The target is an HTH arsR-type domain-containing protein, or possibly one domain of it.

Target sequence: MKDVLVLRDLDCIKAIAHPRRVDILKTFDKEPLSAKQLSEILDEPHAKINYHIKTLYNVGILELVEEKIKSGIVEKYYYPTANNIVISRKIIDYTLEQEIDADFVSISDFEDTIESFYDAAEAGDLNGDSILEYDNVLLTDGEISELRSALKVKVDEIIAKREHSDRENEKKHDIVMFAIPSQTK

Starting binder sequence: QKSNFEIRYEEDGNDGGFGDYDGLLDFLMEIFRAVLKRFKSGKISKKKAKKLVKFIEDMFKMIAKNTKDEKVAKKAIRLAKKSKEEWEEAQ

A model of the two together, with the target as the first chain:
């Protein structure tokens, strides 16, 4: 285990900037912990904790150190790769001189959307109108662009019609469209 | 008493540190200022600057949404608004 991990990427900074992921990292002492143990310690849903662990693992801040079989289920145990995380001030120069991956911002937006979805589920705010999905639909890039434009136009039209004082039932909504190639057969 | 885990800044030959989010928020604003300065001087493209500004604003919003510390949340919201206004003015 390293004493210090120096972060040089914005993705790594985002991973450790999230307050709940910092809480996870601060929970570790001498022993590796599983998602189940962290969920119990932090009093957070297992699915939320597991997602945060995966984020920290993918950027190299957590490492998988052991797997145990409990009741026929593989339970994964993680530990920080270093005792201290250091953000180099030179990241300012690195960030400004490097090309930014075109997918960087899109991945960040997706993470925020997932978190909002979990928050809505925990609040009991999901209903039958919350999700519209289509699987394995064959579309061209032009048809995807058409769908995106149609959604934008319709949302803009609805917002533009605000002329009445009877909006007492309104709530803030996050509206998200994913149109991505299927990754399975 | 104290967690084994710590987040620190590495500064000009001295080890910098922060105990909570106040230092991180200031650091994010410092990145924003550097982006803005280089954009105004033509040293980075509008496309690159826009992506970086959006990342920083999203970071402020994420921290504000997820922190249990009211002072941190208020500061993050204030910095998100300030950076957005300055970016809009610079264009």

Every structure and binding outcome here is a computational prediction, and none comes from an assay.

The first design puts valine in place of the binder's Phe5, which rests on target Leu25, Lys26 and Ile85, and arginine in place of Glu6, whose backbone pairs with target Asn83 and Ile85. Edited this way, the binder is predicted to bind about as strongly, so the starting sequence remains the parent, the best design so far. Binder Phe18 moves onto the Leu25 and Lys26 surface that valine vacates, perhaps compensating, and the backbone pairing survives.

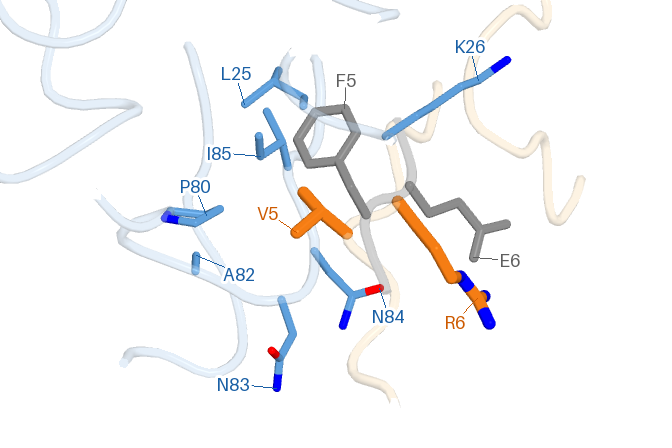
Valine in place of Phe5 and arginine in place of Glu6 near target Leu25, Lys26 and Ile85, with old side chains gray, new ones orange and target residues blue. These views use one predicted model apiece and draw its polar contacts as dashes; some don't hold up in repeat predictions, and the text doesn't count them.

Next, tryptophan replaces Phe5, leucine replaces Ile7, which touches target Ile16 and Val22, and tryptophan replaces Leu52, which touches target Thr95 and Ile100. Once these are in the sequence, predicted affinity is far lower. Both tryptophans reach additional target residues, but Leu7 leaves Val22 and binder Lys48 slips off target Leu96. The extra bulk may disturb neighboring contacts.

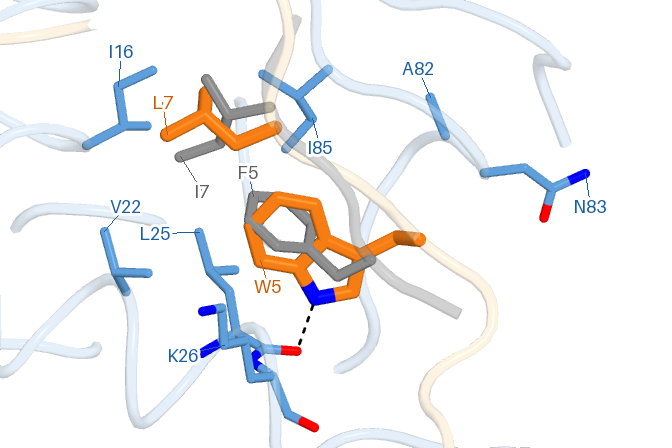
Tryptophan in place of Phe5 and leucine in place of Ile7, near target Ile16, Val22 and Leu25.

Tyrosine now stands in place of Phe5, glutamate in place of Phe27, which lies against target Ile87 and Ile91, and methionine in place of Phe55, which meets target Leu10, Lys14 and Phe104. In their presence, modelled binding appears greatly diminished, and no reliable bound arrangement emerges. Burying glutamate's charge among isoleucines is a plausible cause.

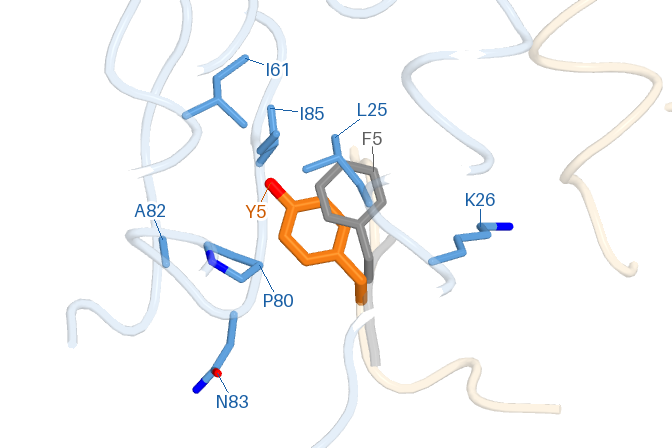
Tyrosine in place of Phe5, near target Leu25, Lys26 and Ile85.

Another design has methionine in place of Lys54, a salt-bridge partner of target Asp109; leucine in place of Ile63, which grazes target Ala17 and Pro19; and alanine in place of Asn66, which hydrogen-bonds to target His18 and Glu115. For this variant, predicted affinity declines sharply. Leu63 settles against Ala17, but methionine and alanine cannot reproduce the polar links, whose loss probably outweighs that packing.

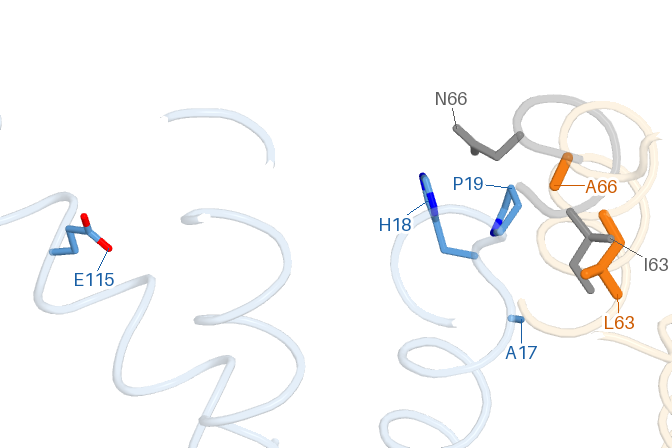
Alanine in place of Asn66 and leucine in place of Ile63, near target Ala17, His18, Pro19 and Glu115.

The binder's Tyr21 covers target Ala17, Pro19 and Val22 and hydrogen-bonds to Ala17's backbone, while its Lys51 lies along target Ile100 and Val105. With valine in place of Tyr21 and aspartate in place of Lys51, the binder is expected to bind far less strongly. No dependable placement results, so contacts offer no explanation, though both replacements are poor helix formers.

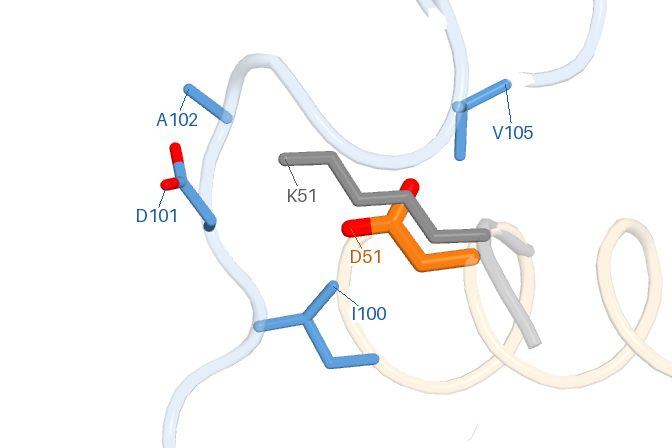
Aspartate in place of Lys51, laid onto the parent's pose, near target Ile100, Asp101 and Val105.

Leucine next replaces both Phe55 and Asn4, which hydrogen-bonds to the backbone of target Asp29. Tyrosine replaces Arg8, which touches target Val86 and pairs with the backbone of Ile85 and Ile87. Once they are in, computed affinity is lower. Tyr8 keeps the pairing, but Leu4 loses the hydrogen bond, Leu55 leaves target Leu10 and Phe104, and the binder shifts, obscuring the cause.

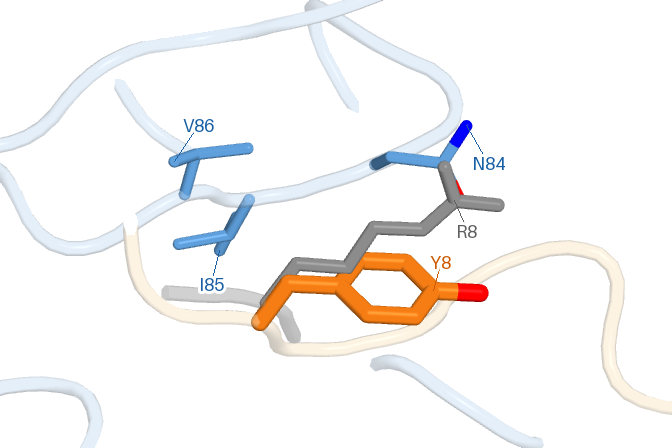
Tyrosine in place of Arg8, beside target Asn84, Ile85 and Val86.

Isoleucine in place of Tyr21 and aspartate in place of Asn66 revisit the residues flanking target Pro19. In their presence, predicted binding appears much diminished. Ile21 loses target Ala17. Asp66 still hydrogen-bonds to target His18 but brings a negative charge close to Glu115, probably turning a partner into a source of repulsion.

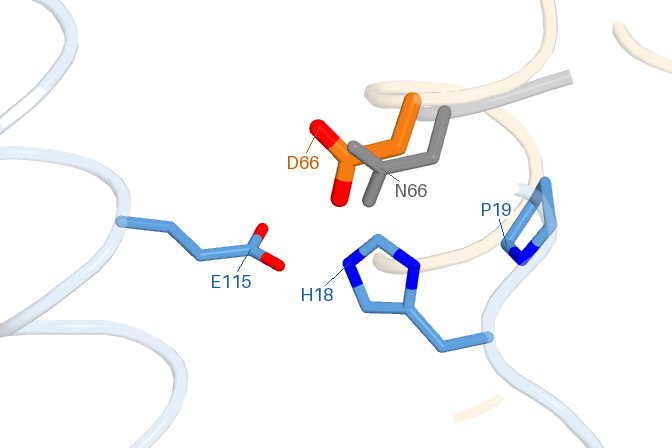
Aspartate in place of Asn66, near target His18, Pro19 and Glu115.

Tyrosine then replaces Glu30, which forms a salt bridge with target Arg89, while alanine replaces Lys51 and valine replaces Leu52, both neighbors of target Ile100. For this variant, modelled affinity declines. All three new side chains only brush the target, suggesting that the charge pair, the reach of the longer side chains, or both are useful.

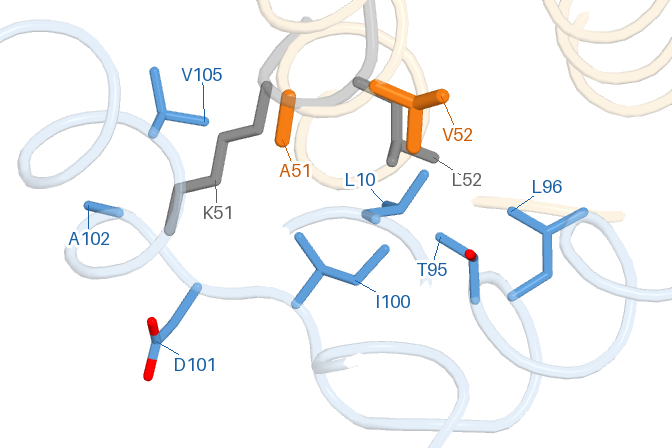
Valine in place of Leu52 and alanine in place of Lys51, near target Thr95, Ile100 and Val105.

The following design puts leucine in place of Ile31, which touches target Ile92; glutamate in place of Lys37, which has no lasting target contact; and lysine in place of Asp58, which sits near target Asp109 and Asp112. So edited, the binder is predicted to bind more strongly, and it becomes the parent. Leu31 keeps its contact, Glu37 stays clear, and Lys58 forms salt bridges with both aspartates. Exchanging repulsion for attraction is the likeliest reason, although that mutation is not tested alone.

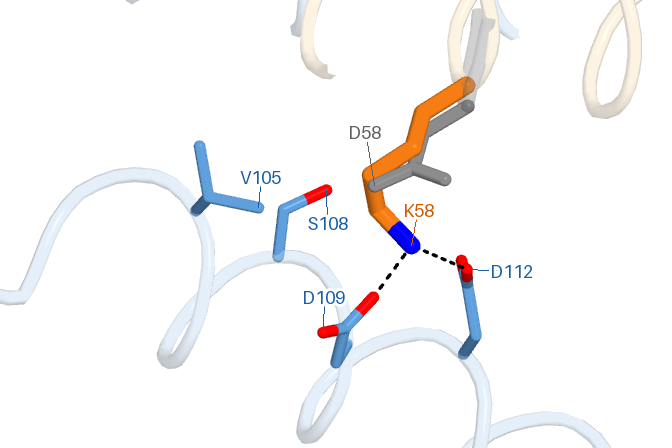
Lysine in place of Asp58, near target Asp109 and Asp112.

In this parent, Arg8 hydrogen-bonds to target Asn84, and Leu24 rests on target Ala17. Once tyrosine replaces Arg8 and isoleucine replaces Leu24, expected affinity is far lower. Tyr8 lies against Asn84 without the hydrogen bond, and Ile24 trades Ala17 for target Ile87. Either loss could contribute.

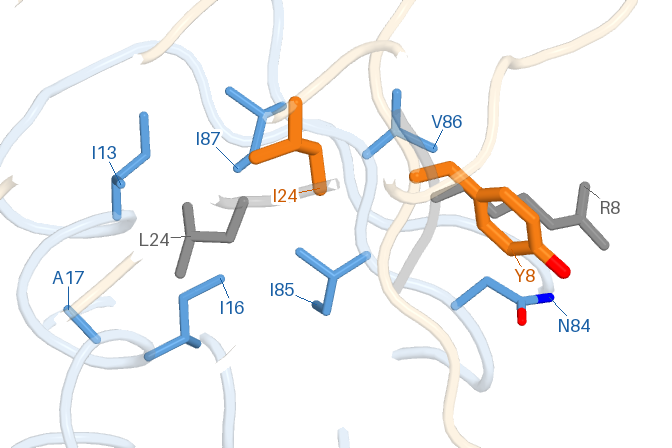
Tyrosine in place of Arg8 and isoleucine in place of Leu24, near target Ala17, Asn84 and Ile87.

Valine in place of Phe5, arginine in place of Glu6 and tyrosine in place of Arg8 together alter the stretch running along target Ile85. In their presence, computed binding appears diminished. The backbone pairing holds, but Val5 leaves target Leu25 and Lys26, and the hydrogen bond to target Asn84 disappears. Because the first two mutations were neutral in the earlier parent, suspicion falls on Tyr8.

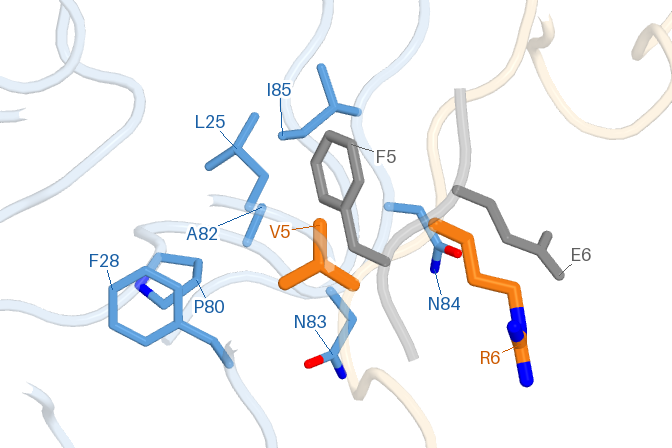
Valine in place of Phe5 and arginine in place of Glu6, near target Leu25, Asn83 and Ile85.

Arginine in place of Glu6 is now combined with leucine in place of both Tyr21, here hydrogen-bonded to target Ile16's backbone, and Phe55, which meets target Leu10, Lys14 and Phe104. For this variant, predicted affinity holds roughly steady, and the parent stays. Leu21 retains only target Pro19, while Leu55 touches target Phe104 and Val105. Neither ring seems essential, and leucine may suit the helix at position 21 better than beta-branched valine or isoleucine.

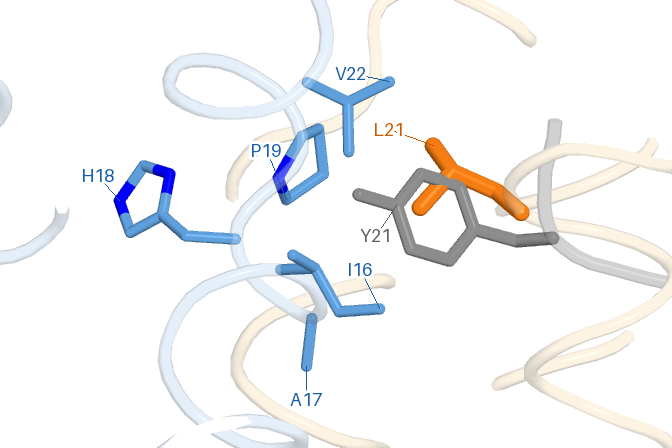
Leucine in place of Tyr21, near target Ala17, Pro19 and Val22.

Valine next replaces Leu31, on target Ile92; tryptophan replaces Val35, which skims target Leu96; and leucine replaces Lys48, which hydrogen-bonds to the backbone of target Leu96 and Gln98. With these mutations, the binder is expected to bind far less strongly. Val31 keeps its contact and Trp35 reaches target Leu10 and Thr95, but Leu48 loses its hold. Lysine's amino group, suited to exposed backbone carbonyls, is probably missed.

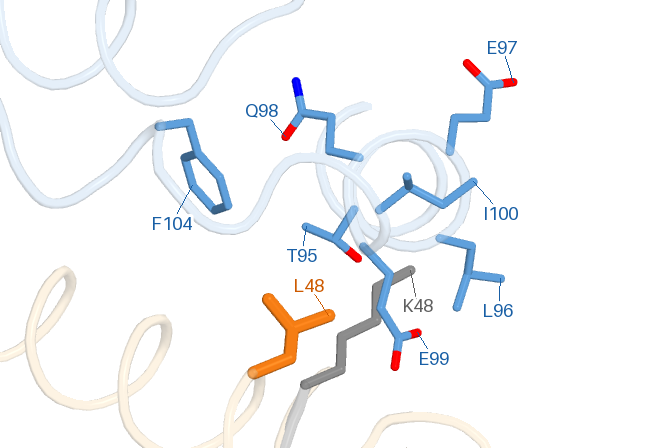
Leucine in place of Lys48, near target Leu96, Gln98 and Ile100.

Arginine in place of Glu6, on the paired strand, now accompanies proline in place of Asp20, a salt-bridge partner of target Lys26. Once both are in, predicted affinity is higher, and this design becomes the parent. Arg6 adds contact with target Asn84, and Pro20 gives up the salt bridge to nestle against target Val22. Proline may supply nonpolar packing and steady the start of its helix, but the gain belongs to the pair.

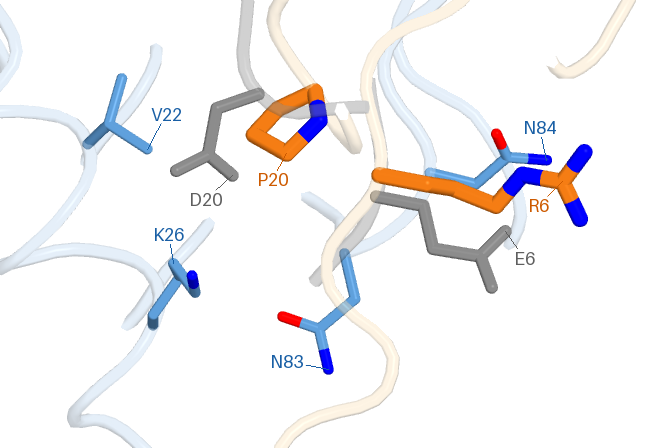
Arginine in place of Glu6 and proline in place of Asp20, near target Val22, Lys26 and Asn84.

Leucine then replaces Arg6, beside target Asn84, and isoleucine replaces both Met59, on target Lys14, and Phe27, now surrounded by target Leu10, Ile13, Ile87, Ile91 and Ile92. In their presence, modelled binding appears greatly diminished. Leu6 loses Asn84, Ile59 scarcely reaches the target, and Ile27 retains only Ile87, probably leaving a hydrophobic pocket underfilled.

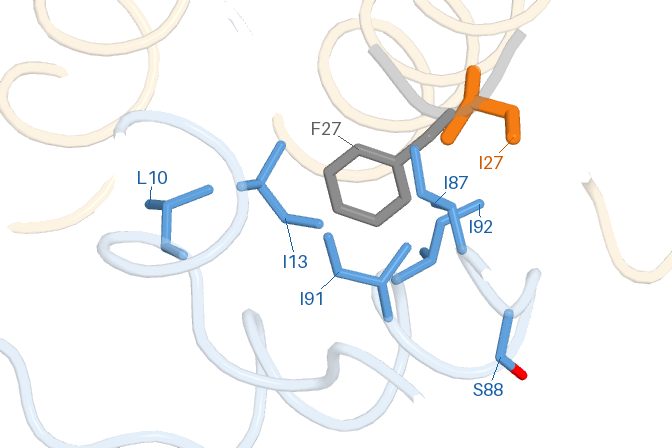
Isoleucine in place of Phe27, among target Leu10, Ile13, Ile87, Ile91 and Ile92.

The best design overall carries Arg6, Pro20, Leu31, Glu37 and Lys58. It is predicted to bind far more strongly than the starting binder, with a confidently modelled interface.

Final binder sequence: QKSNFRIRYEEDGNDGGFGPYDGLLDFLMELFRAVLERFKSGKISKKKAKKLVKFIEKMFKMIAKNTKDEKVAKKAIRLAKKSKEEWEEAQ

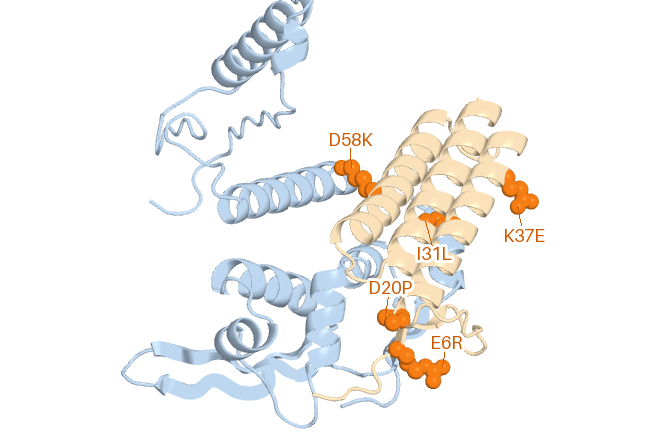
The whole final complex, with the target pale blue, the binder pale orange and side chains that differ from the start as orange spheres.

Against this target, the predictions favor a binder strand that pairs with the backbone from target Asn83 to Ile87, with arginine at binder positions 6 and 8. They favor phenylalanine at 27 for the hydrophobic pocket, leucine at 24 and 52, proline at 20, and tyrosine or leucine at 21. Around that core, they favor lysine at 48 for the target's backbone, lysine at 54 and 58 by its acidic helix, glutamate at 30 facing target Arg89, and asparagine at 66 beside target Glu115. Although mutations were only tried in combination, the predictions argue against negative charge near target Asp109, Asp112 and Glu115, tyrosine at binder position 8, beta-branched residues at 21, and added bulk that costs existing contacts.